The target is a GAE domain-containing protein from Dothideomycetidae.

Target sequence: MADAQSNGNGPPATAPAQAPAGAAGGGDDEWEFSSSLPDQPTELTVTNSRIKTVFSVHRENDEIVISSRISNNTAQAISDLTFQLAVTKGLSLHLQPQSSRSLAPSQSNGITQTIRLQGVERGKGNGVKLRWRAGYSIAGVGMNEQGEIVGLGVL

Starting antibody Fv, with VH and VL each numbered sequentially: VH: QVQLVQSGAEVKKPGASVKVSCKASGYISDLSDFHWVRQAPGQRLEWMGWIYPKNGKTRYSQKFQDRVTITRDTSTTTAYMELSSLRSEDTAVYYCALGGEDDFIDVFEIWGQGTMVTVSS VL: DIVMTQSPDSLAVSLGERATINCKSSQSLLNKYNQINALAWYQQKPGQPPNLLIYWADLRASGVPDRFSGSGSGTDFTLTISSLQAEDVAVYYCHQSRSPPHTFGGGTKVEIK

Predicted structure:
């Protein structure tokens, strides 16, 4: 229940800087080796406008881990980018620091960020709602993008 | 759409108690909390506390802790606020509000119409 | 408790002119875990409950006209009405939900000059 007046977030769990590599493909091992592969992340295109934001989502123990990657779709530099994210009440969300606040013209995946969610029961990831906002500047002009994500996958 | 309908105006004497009801119509998210906020004439809004209707858990502003009781009726989706040992400075409009019905707003988008409580000798 | 201080207490503005209302909090309202400022603005007309205008410091609630905008971060916040209309005569309150208890500013009464 919301002891922290509807905006409390729990402390983060330990997180890797990048999501582990997930691999499809059978490799040279025969059958049955797929049970030894890490869980395949689910990818979500969060937005694809002036910026492109993609979430790779997987579960680590009791947490859902999101690896966020932001690209610059424009021919102009982006500066002062801040990504904000809110989640369904009752869950704990922690945005780890962004790798950068700027993107060179046409830069792919120039801002990365790890996001951790606690409190989502196994199999219930499609019940998660997120609201996001990205504020940034191009040539000194402030821009905003925002949206919602309904469901992260079964997880 | 959810609407909050509150009980009617009350006139009370000092030392009495008042109990104000707040009934929700329409769907309420399982995560919604009822909040109580009052406003004395010409004064700012003042948060009093909240209740989670599903399990009855409450939290009160320390200012009102000793005098306020917030309860609910699980069968009717109704919250109640009772304020005891009334004083003239408790004269105010008492509002109920939902704390983030759509889960993304940490603020009060849905308010009841308000209940005027007048405390006079 | 987080103290919310609004200024000015009242403001008289001609139709079509800009109104600017400031709100200062005694502590940062920025939640470092989600990067959200837990600051909202409400409009209240006589005899009515408050009506949500702005949340997260700068996002307009559904149905709120574009002339209303919010800005600021941390401890200093501003509500701007870019072109005042007759129906904007009201008292405006800022509200913090960062830390219990929820607290509100003292209000700013906006009137037509």
């Amino acid at each position: 229940m919301a002891d922290a007046q509807s905006n409390g977030n729990g402390p983060p769990a330990t997180a890797p800087a990048q999501a582990p590599a997930g691999a499809a493909g059978g490799g040279d091992d025969e059958w049955e080796f797929s049970s030894s592969l890490p869980d395949q992340p689910t990818e979500l295109t969060v937005t694809n406008s002036r910026i492109k934001t993609v979430f790779s989502v997987h579960r680590e123990n009791d947490e859902i881990v999101i690896s966020s990657r932001i690209s610059n779709n424009t021919a102009q530099a982006i500066s002062d980018l801040t990504f904000q994210l809110a989640v369904t009440k009752g869950l704990s969300l922690h945005l780890q620091p962004q790798s950068s606040r700027s993107l060179a013209p046409s830069q792919s995946n120039g801002i990365t960020q790890t996001i951790r969610l606690q409190g989502v029961e196994r199999g219930k990831g499609n019940g998660v709602k997120l609201r996001w906002r990205a504020g940034y500047s191009i040539a000194g002009v402030g821009m905003n993008e925002q949206g919602e994500i309904v469901g992260l996958g079964v997880l | 759409q959810v609407q909050l309908v509150q009980s009617g105006a009350e006139v009370k004497k000092p030392g009495a108690s008042v109990k104000v009801s707040c009934k929700a119509s329409g769907y309420i998210s399982d995560l919604s909390d009822f909040h109580w906020v009052r406003q004395a004439p010409g004064q700012r809004l003042e948060w009093m506390g909240w209740i989670y209707p599903k399990n009855g858990k409450t939290r009160y502003s320390q200012k009102f802790q000793d005098r306020v009781t917030i309860t609910r009726d699980t069968s009717t989706t109704t919250a109640y606020m009772e304020l005891s040992s009334l004083r003239s400075e408790d004269t105010a409009v008492y509002y109920c509000a939902l704390g983030g019905e759509d889960d993304f707003i940490d603020v009060f988008e849905i308010w009841g119409q308000g209940t005027m409580v007048t405390v006079s000798s | 408790d987080i103290v919310m201080t609004q200024s000015p207490d009242s403001l008289a503005v001609s139709l079509g002119e800009r109104a600017t209302i400031n709100c200062k909090s005694s502590q940062s309202l920025l939640n470092k875990y989600n990067q959200i400022n837990a600051l909202a603005w409400y409009q209240q007309k006589p005899g009515q409950p408050p009506n949500l205008l702005i949340y997260w410091a700068d996002l307009r609630a559904s149905g709120v006209p574009d002339r209303f905008s919010g800005s600021g971060s941390g401890t200093d916040f501003t509500l701007t009405i870019s072109s005042l209309q007759a129906e904007d005569v009201a008292v405006y309150y800022c509200h913090q939900s960062r830390s219990p208890p929820h607290t509100f500013g003292g209000g700013t009464k906006v009137e037509i000059k």

All structures and effects described here come from computation, and none has been determined by experiment.

The first design carries VH F104P and underperforms the starting Fv in silico. The position lies in CDR-H3, where proline removes an aromatic ring and restricts the backbone. Neither sequence can be placed reliably on the target, so there are no contacts to explain the difference. The starting Fv remains the reference, the best design so far, on which the next is built.

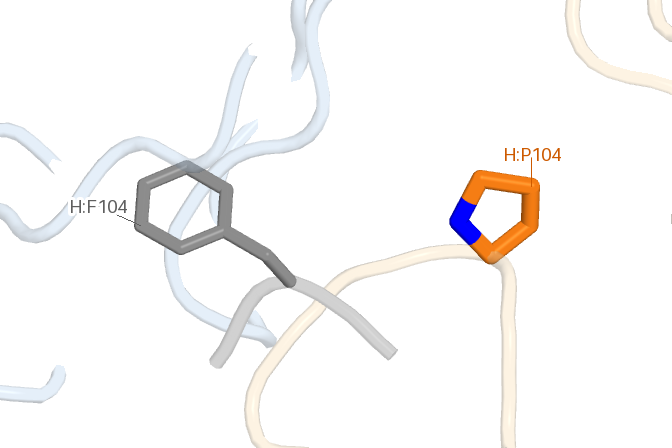
VH F104P, with the old binder superimposed on the new pose, the old side chain gray and the new one orange; target residues, blue in these close-ups, are too distant to appear. These views use one predicted model apiece and draw its polar contacts as dashes; the text counts only contacts that most of the models share.

The second design combines VH L31H in CDR-H1 with VH G100S, D103Y and I105D in CDR-H3. It is predicted to improve binding greatly and becomes the reference. A defined pose now emerges. VH Tyr103 lies against target Val87, Lys129, Arg131 and Glu148 and forms a hydrogen bond with the glutamate. VH His31 makes a backbone hydrogen bond with target Lys89, which VH Ser100 and Asp105 only graze. Tyrosine suits a surface of mixed polarity, offering both a ring and a hydroxyl group, but the gain cannot be assigned to any one of the four mutations.

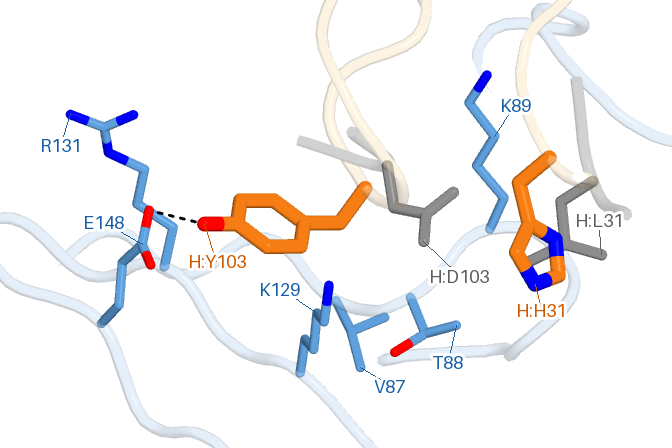
VH D103Y and L31H, with target Val87, Thr88, Lys89, Lys129, Arg131 and Glu148.

Adding VH D102F and VL Q35N gives a design that outperforms the reference in silico, and both are kept. VH Asp102 had formed a salt bridge with target Lys129. Phenylalanine gives this up and settles against Ala86, Val87, Lys129, Leu130 and Arg131. The long stems of lysine and arginine can shelter a ring, so this patch is probably more hydrophobic than its charges suggest. In CDR-L1, VL Asn35 preserves the glutamine's contacts with target Thr82 and Gln84, reaches Leu95 and adds a hydrogen bond to the Phe83 backbone.

The pose shifts as well. VH Tyr103 loses its contacts with target Lys129, Arg131 and Glu148, while VH His31 meets Thr88, and VH Glu101 touches Lys129 and pairs its backbone with that of Lys89. Either mutation, or both, could account for the gain.

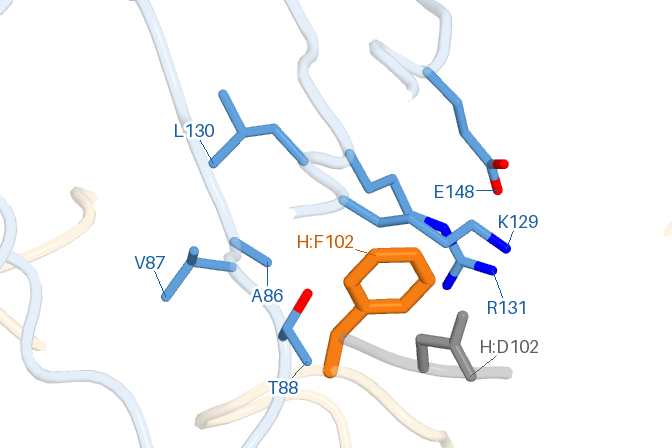
VH D102F, with the old binder superimposed on the new pose, beside target Ala86, Val87, Thr88, Lys129, Leu130, Arg131 and Glu148.

The next design, VL N34E with VL P100K, is predicted to impair binding severely. VL Asn34 had paired its backbone with that of target Leu85, whereas the glutamate merely rests against Ala86. Nearby, VL Asn35 loses its hydrogen bond to Phe83 and VL Ile36 its contact with Ala86. In CDR-L3, proline had touched target Gly8, and lysine finds no stable partner. A new salt bridge from VH Glu109 to target Arg131 does not make up the loss. Disturbance of CDR-L1 is a plausible cause, though the mutations are not separated, and both are discarded.

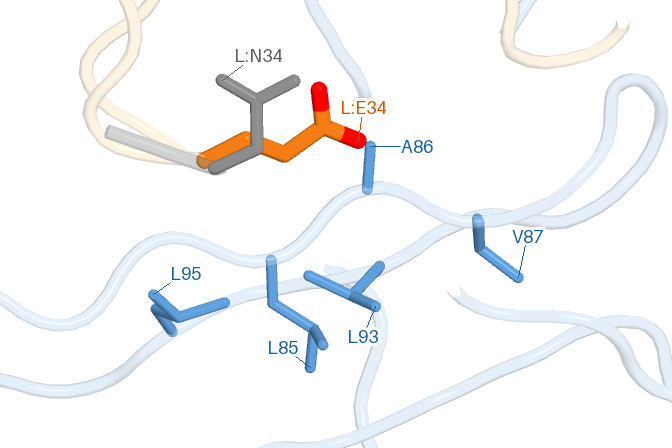
VL N34E, with target Leu85, Ala86, Val87, Leu93 and Leu95.

With VH H31W alone, the design underperforms in silico. Histidine had contacted target Thr88 and formed a hydrogen bond to the Lys89 backbone. Tryptophan leans on both residues but lacks that bond, suggesting that a well-placed polar group is worth more here than a larger ring. VH His31 is retained.

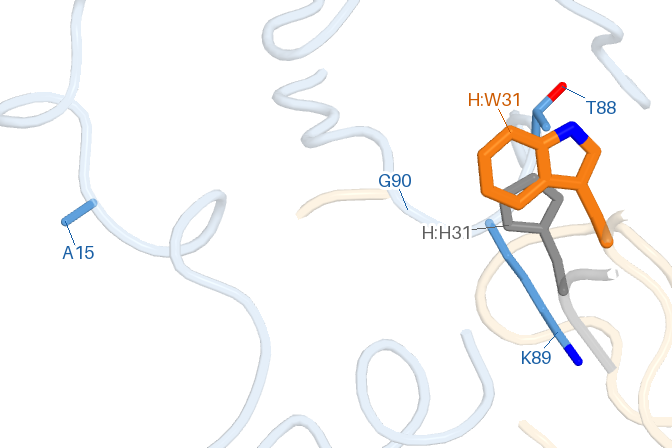
VH H31W, with target Ala15, Thr88, Lys89 and Gly90.

VH F104P is then paired with VL Y33N. The combination is predicted to improve binding and becomes the reference. VH Phe104 had touched Gln5 near the target's N terminus; in the shifted pose, proline sits against Ala86 on a strand. VL Asn33 keeps the backbone pairing with target Leu95 and replaces the tyrosine's packing against His94 with a hydrogen bond. Its neighbor VL Asn34 gains a hydrogen bond to the Leu85 backbone, while VH Glu101 and Tyr103 lose packing against Lys129 and Val87, respectively.

The same proline was unfavorable in the starting Fv. Its effect may depend on an established pose, or VL Y33N may supply the whole benefit.

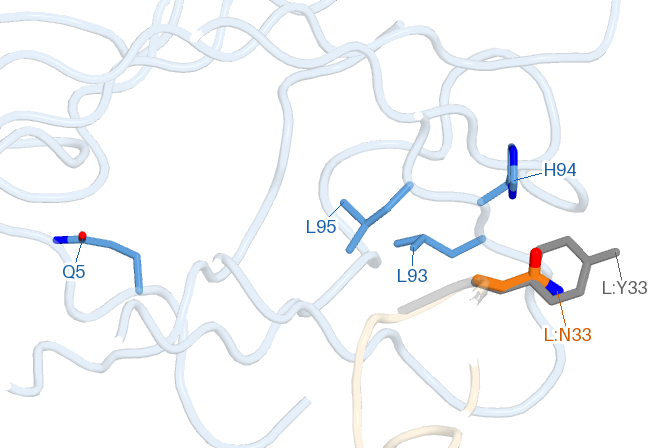
VL Y33N, with target Gln5, Leu93, His94 and Leu95.

The single mutation VH F102R underperforms the reference by a wide margin in silico. Phenylalanine had been nested among target Ala86, Val87, Lys129, Leu130, Arg131 and Glu148, but arginine only brushes the last two. The pose moves, breaking the backbone pairing of VH Tyr103 with Val87, the bond from the VL Asn34 side chain to Leu85, and the contact of VL Trp56 with Arg133. Losses across both chains suggest that the ring anchors the whole interface, and it stays.

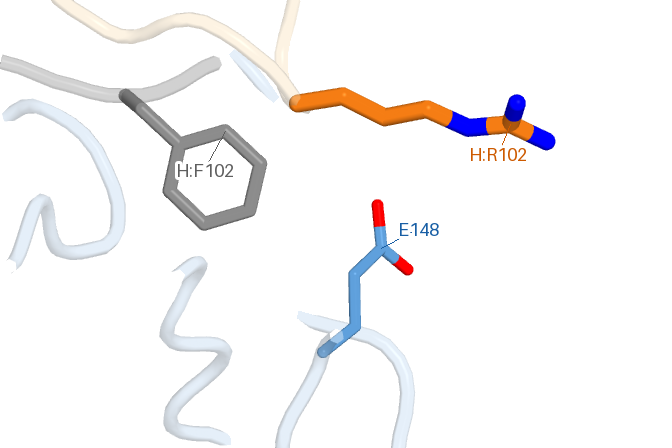
VH F102R, with the old binder superimposed on the new pose, beside target Glu148.

Combining VH D33N with VH F102Q is predicted to impair binding sharply, and neither is kept. The Fv can no longer be positioned with confidence. In the reference, VH Asp33 forms a salt bridge with target Lys89, which neutral asparagine cannot make, and Phe102 provides a nonpolar ring that glutamine lacks. The result agrees with an anchoring role for the phenylalanine, although the lost charge may also contribute.

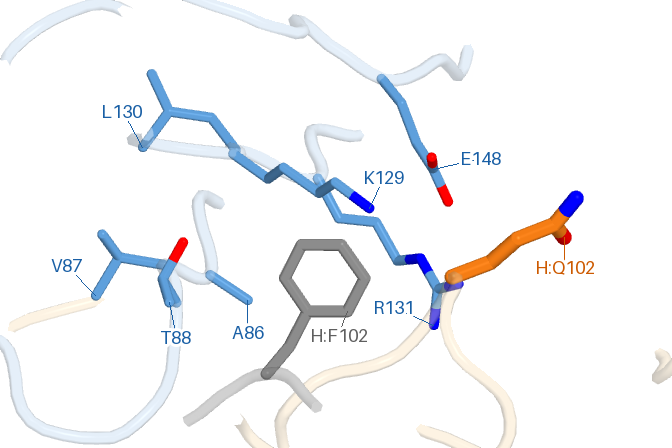
VH F102Q, with the variant superimposed on the earlier pose, among target Ala86, Val87, Thr88, Lys129, Leu130, Arg131 and Glu148.

A design bearing VH H31E, Y103G and D105E together with VL N33I underperforms in silico. VH Glu31 touches target Thr88 and Lys89 without the histidine's hydrogen bond. VH Gly103 still pairs with the Val87 backbone but has no side chain to lay against Lys89. VH Glu105 loses the salt bridge that aspartate made with Arg131, although VH Glu109 picks one up. VL Ile33 keeps the backbone pairing with Leu95 but cannot hydrogen-bond to His94.

As the pose shifts, VH Pro104 leaves Ala86 and VL Asn34 loses its side-chain bond to Leu85. The lost side-chain interactions may add up, but no single cause can be identified. The reference stands.

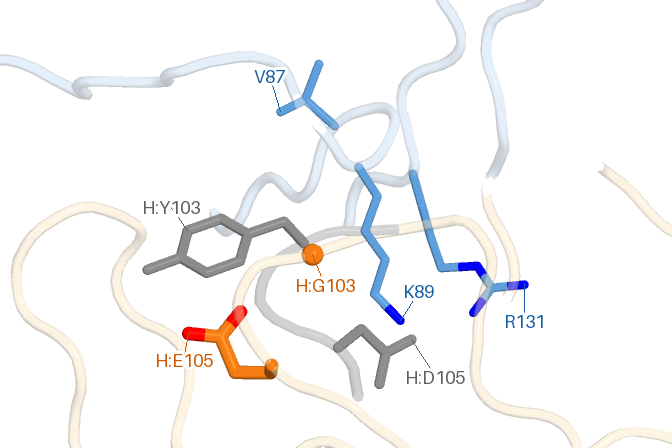
VH Y103G and D105E, with target Val87, Lys89 and Arg131.

The set VH Y27V, D33E and Y103V with VL N34D is predicted to impair binding and is dropped. VH position 27 has no lasting target contact with either residue, and VH Glu33 preserves the salt bridge to Lys89. VH Val103 keeps the tyrosine's interactions and adds packing against Asn7 and Val87, while VH Glu101 regains Lys129 in a shifted pose. The evident loss is at VL Asp34, which keeps its backbone pairing with target Leu85 but not the side-chain bond. Aspartate lacks asparagine's hydrogen bond donor, which may explain part of the decline.

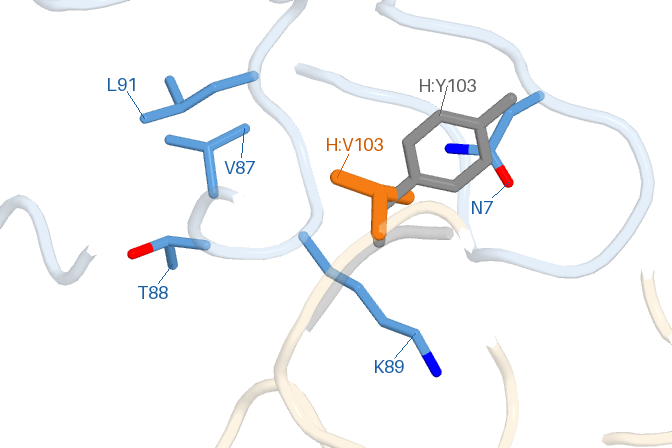
VH Y103V, with the old binder superimposed on the new pose, beside target Asn7, Val87, Thr88, Lys89 and Leu91.

Next come VH H31N, S100T and Y103N with VL N35G, which together underperform in silico. VH Asn31 makes only glancing contact with target Thr88 and Lys89, without the histidine's hydrogen bond. VH Thr100 and Asn103 preserve their predecessors' interactions, and the latter adds a bond to the Leu91 backbone. VL Gly35 retains a backbone bond to Gln84 but loses the packing there and the bond to Phe83. The pose shifts, again costing the VH Pro104 contact with Ala86 and the VL Asn34 side-chain bond to Leu85. The changes at VH 31 and VL 35 are plausible culprits, and none of the four is carried forward.

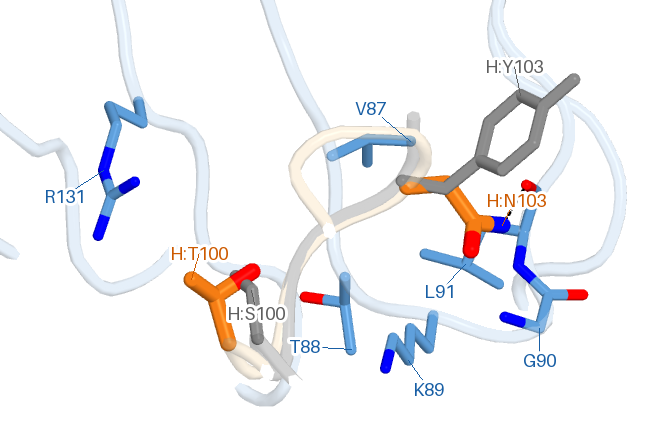
VH Y103N and S100T, with target Val87, Thr88, Lys89, Gly90, Leu91 and Arg131.

Restoring the original glycine with VH S100G is predicted to impair binding. Both residues bond to target Lys89 through their backbone, so the local contact does not explain the result. The pose does move, and VH Pro104 and the VL Asn34 side chain again lose Ala86 and Leu85. Serine may help indirectly by making CDR-H3 less flexible, and it is retained.

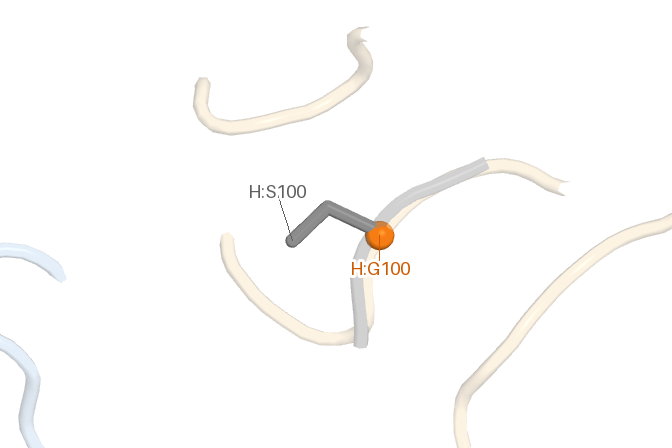
VH S100G, with the old binder superimposed on the new pose and no target residue near enough to be drawn.

VL N34H, on its own, outperforms the reference in silico and replaces it. Histidine keeps both the backbone pairing and the side-chain hydrogen bond that asparagine made with target Leu85, and it also rests against Leu93. With a shift in pose, VL Asn33 gains packing against His94 and VL Trp56 against Trp132. The imidazole appears to suit this site because it can donate a hydrogen bond, as the acidic replacements cannot, while covering a nonpolar neighbor.

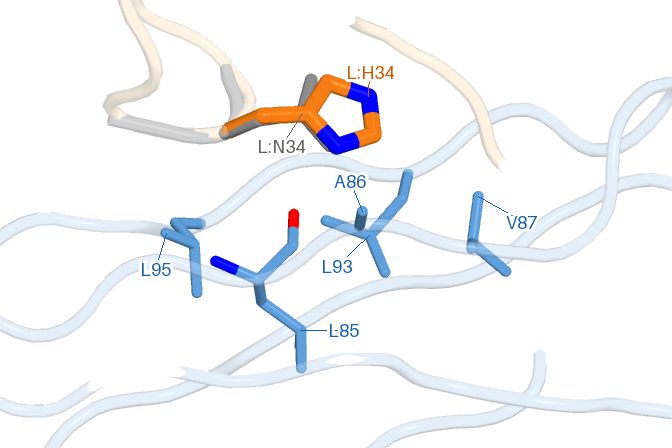
VL N34H, with target Leu85, Ala86, Val87, Leu93 and Leu95.

The pair VH P53I and Y103H leaves predicted binding essentially unchanged, so the reference is kept. VH position 53, in CDR-H2, makes no persistent target contact before or after. VH His103 reproduces the tyrosine's backbone pairing with target Val87 and its packing against Lys89, and VH Asp105 gains a salt bridge to Arg131. Tyrosine itself therefore seems dispensable in this pose.

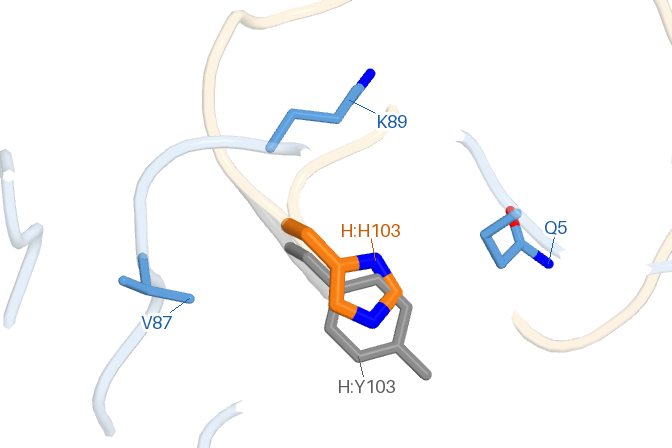
VH Y103H, with the old binder superimposed on the new pose, beside target Gln5, Val87 and Lys89.

The best design overall carries VH L31H, G100S, D102F, D103Y, F104P and I105D with VL Y33N, N34H and Q35N. It far outperforms the starting Fv in silico, and its interface is predicted with confidence.

Final sequence: VH: QVQLVQSGAEVKKPGASVKVSCKASGYISDHSDFHWVRQAPGQRLEWMGWIYPKNGKTRYSQKFQDRVTITRDTSTTTAYMELSSLRSEDTAVYYCALGSEFYPDDVFEIWGQGTMVTVSS VL: DIVMTQSPDSLAVSLGERATINCKSSQSLLNKNHNINALAWYQQKPGQPPNLLIYWADLRASGVPDRFSGSGSGTDFTLTISSLQAEDVAVYYCHQSRSPPHTFGGGTKVEIK

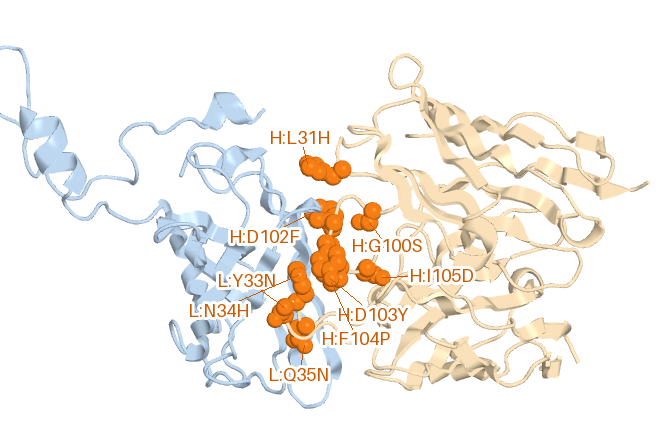
The final complex, with the target pale blue, the binder pale orange and the side chains that differ from the start as orange spheres.

For this target, the predictions favor a binder that pairs its loop backbones with the exposed strands and seats an aromatic ring beside them. In CDR-H3, VH 101 and 103 pair with target Lys89 and Val87, and Phe102 fills the patch formed by Ala86, Val87, Lys129 to Arg131 and Glu148. Serine is preferred to glycine at VH 100, Pro104 fits against Ala86, and either tyrosine or histidine appears to serve at VH 103. In CDR-H1, histidine is favored at VH 31, next to Thr88.

In CDR-L1, the preference is for side chains that can donate hydrogen bonds: VL Asn33 at target His94, His34 at Leu85 and Leu93, and Asn35 at Phe83 and Gln84. VL Ile36 and Trp56 cover Gln84 and Ala86, with the tryptophan extending over Arg131 to Arg133, and VL Tyr55 bonds to Gln146. Acidic residues meet the target's basic ones, with VH Asp33 and Asp106 at Lys89, VH Glu101 at Lys129 and VL Asp58 at Arg133.

The predictions argue most directly against arginine at VH 102, tryptophan at VH 31 and glycine at VH 100. With less certainty, since they appear only in combinations, they also disfavor glutamine at VH 102, acidic residues at VL 34, loss of the charge at VH 33, and side chains at VL 33 or 35 that cannot form hydrogen bonds.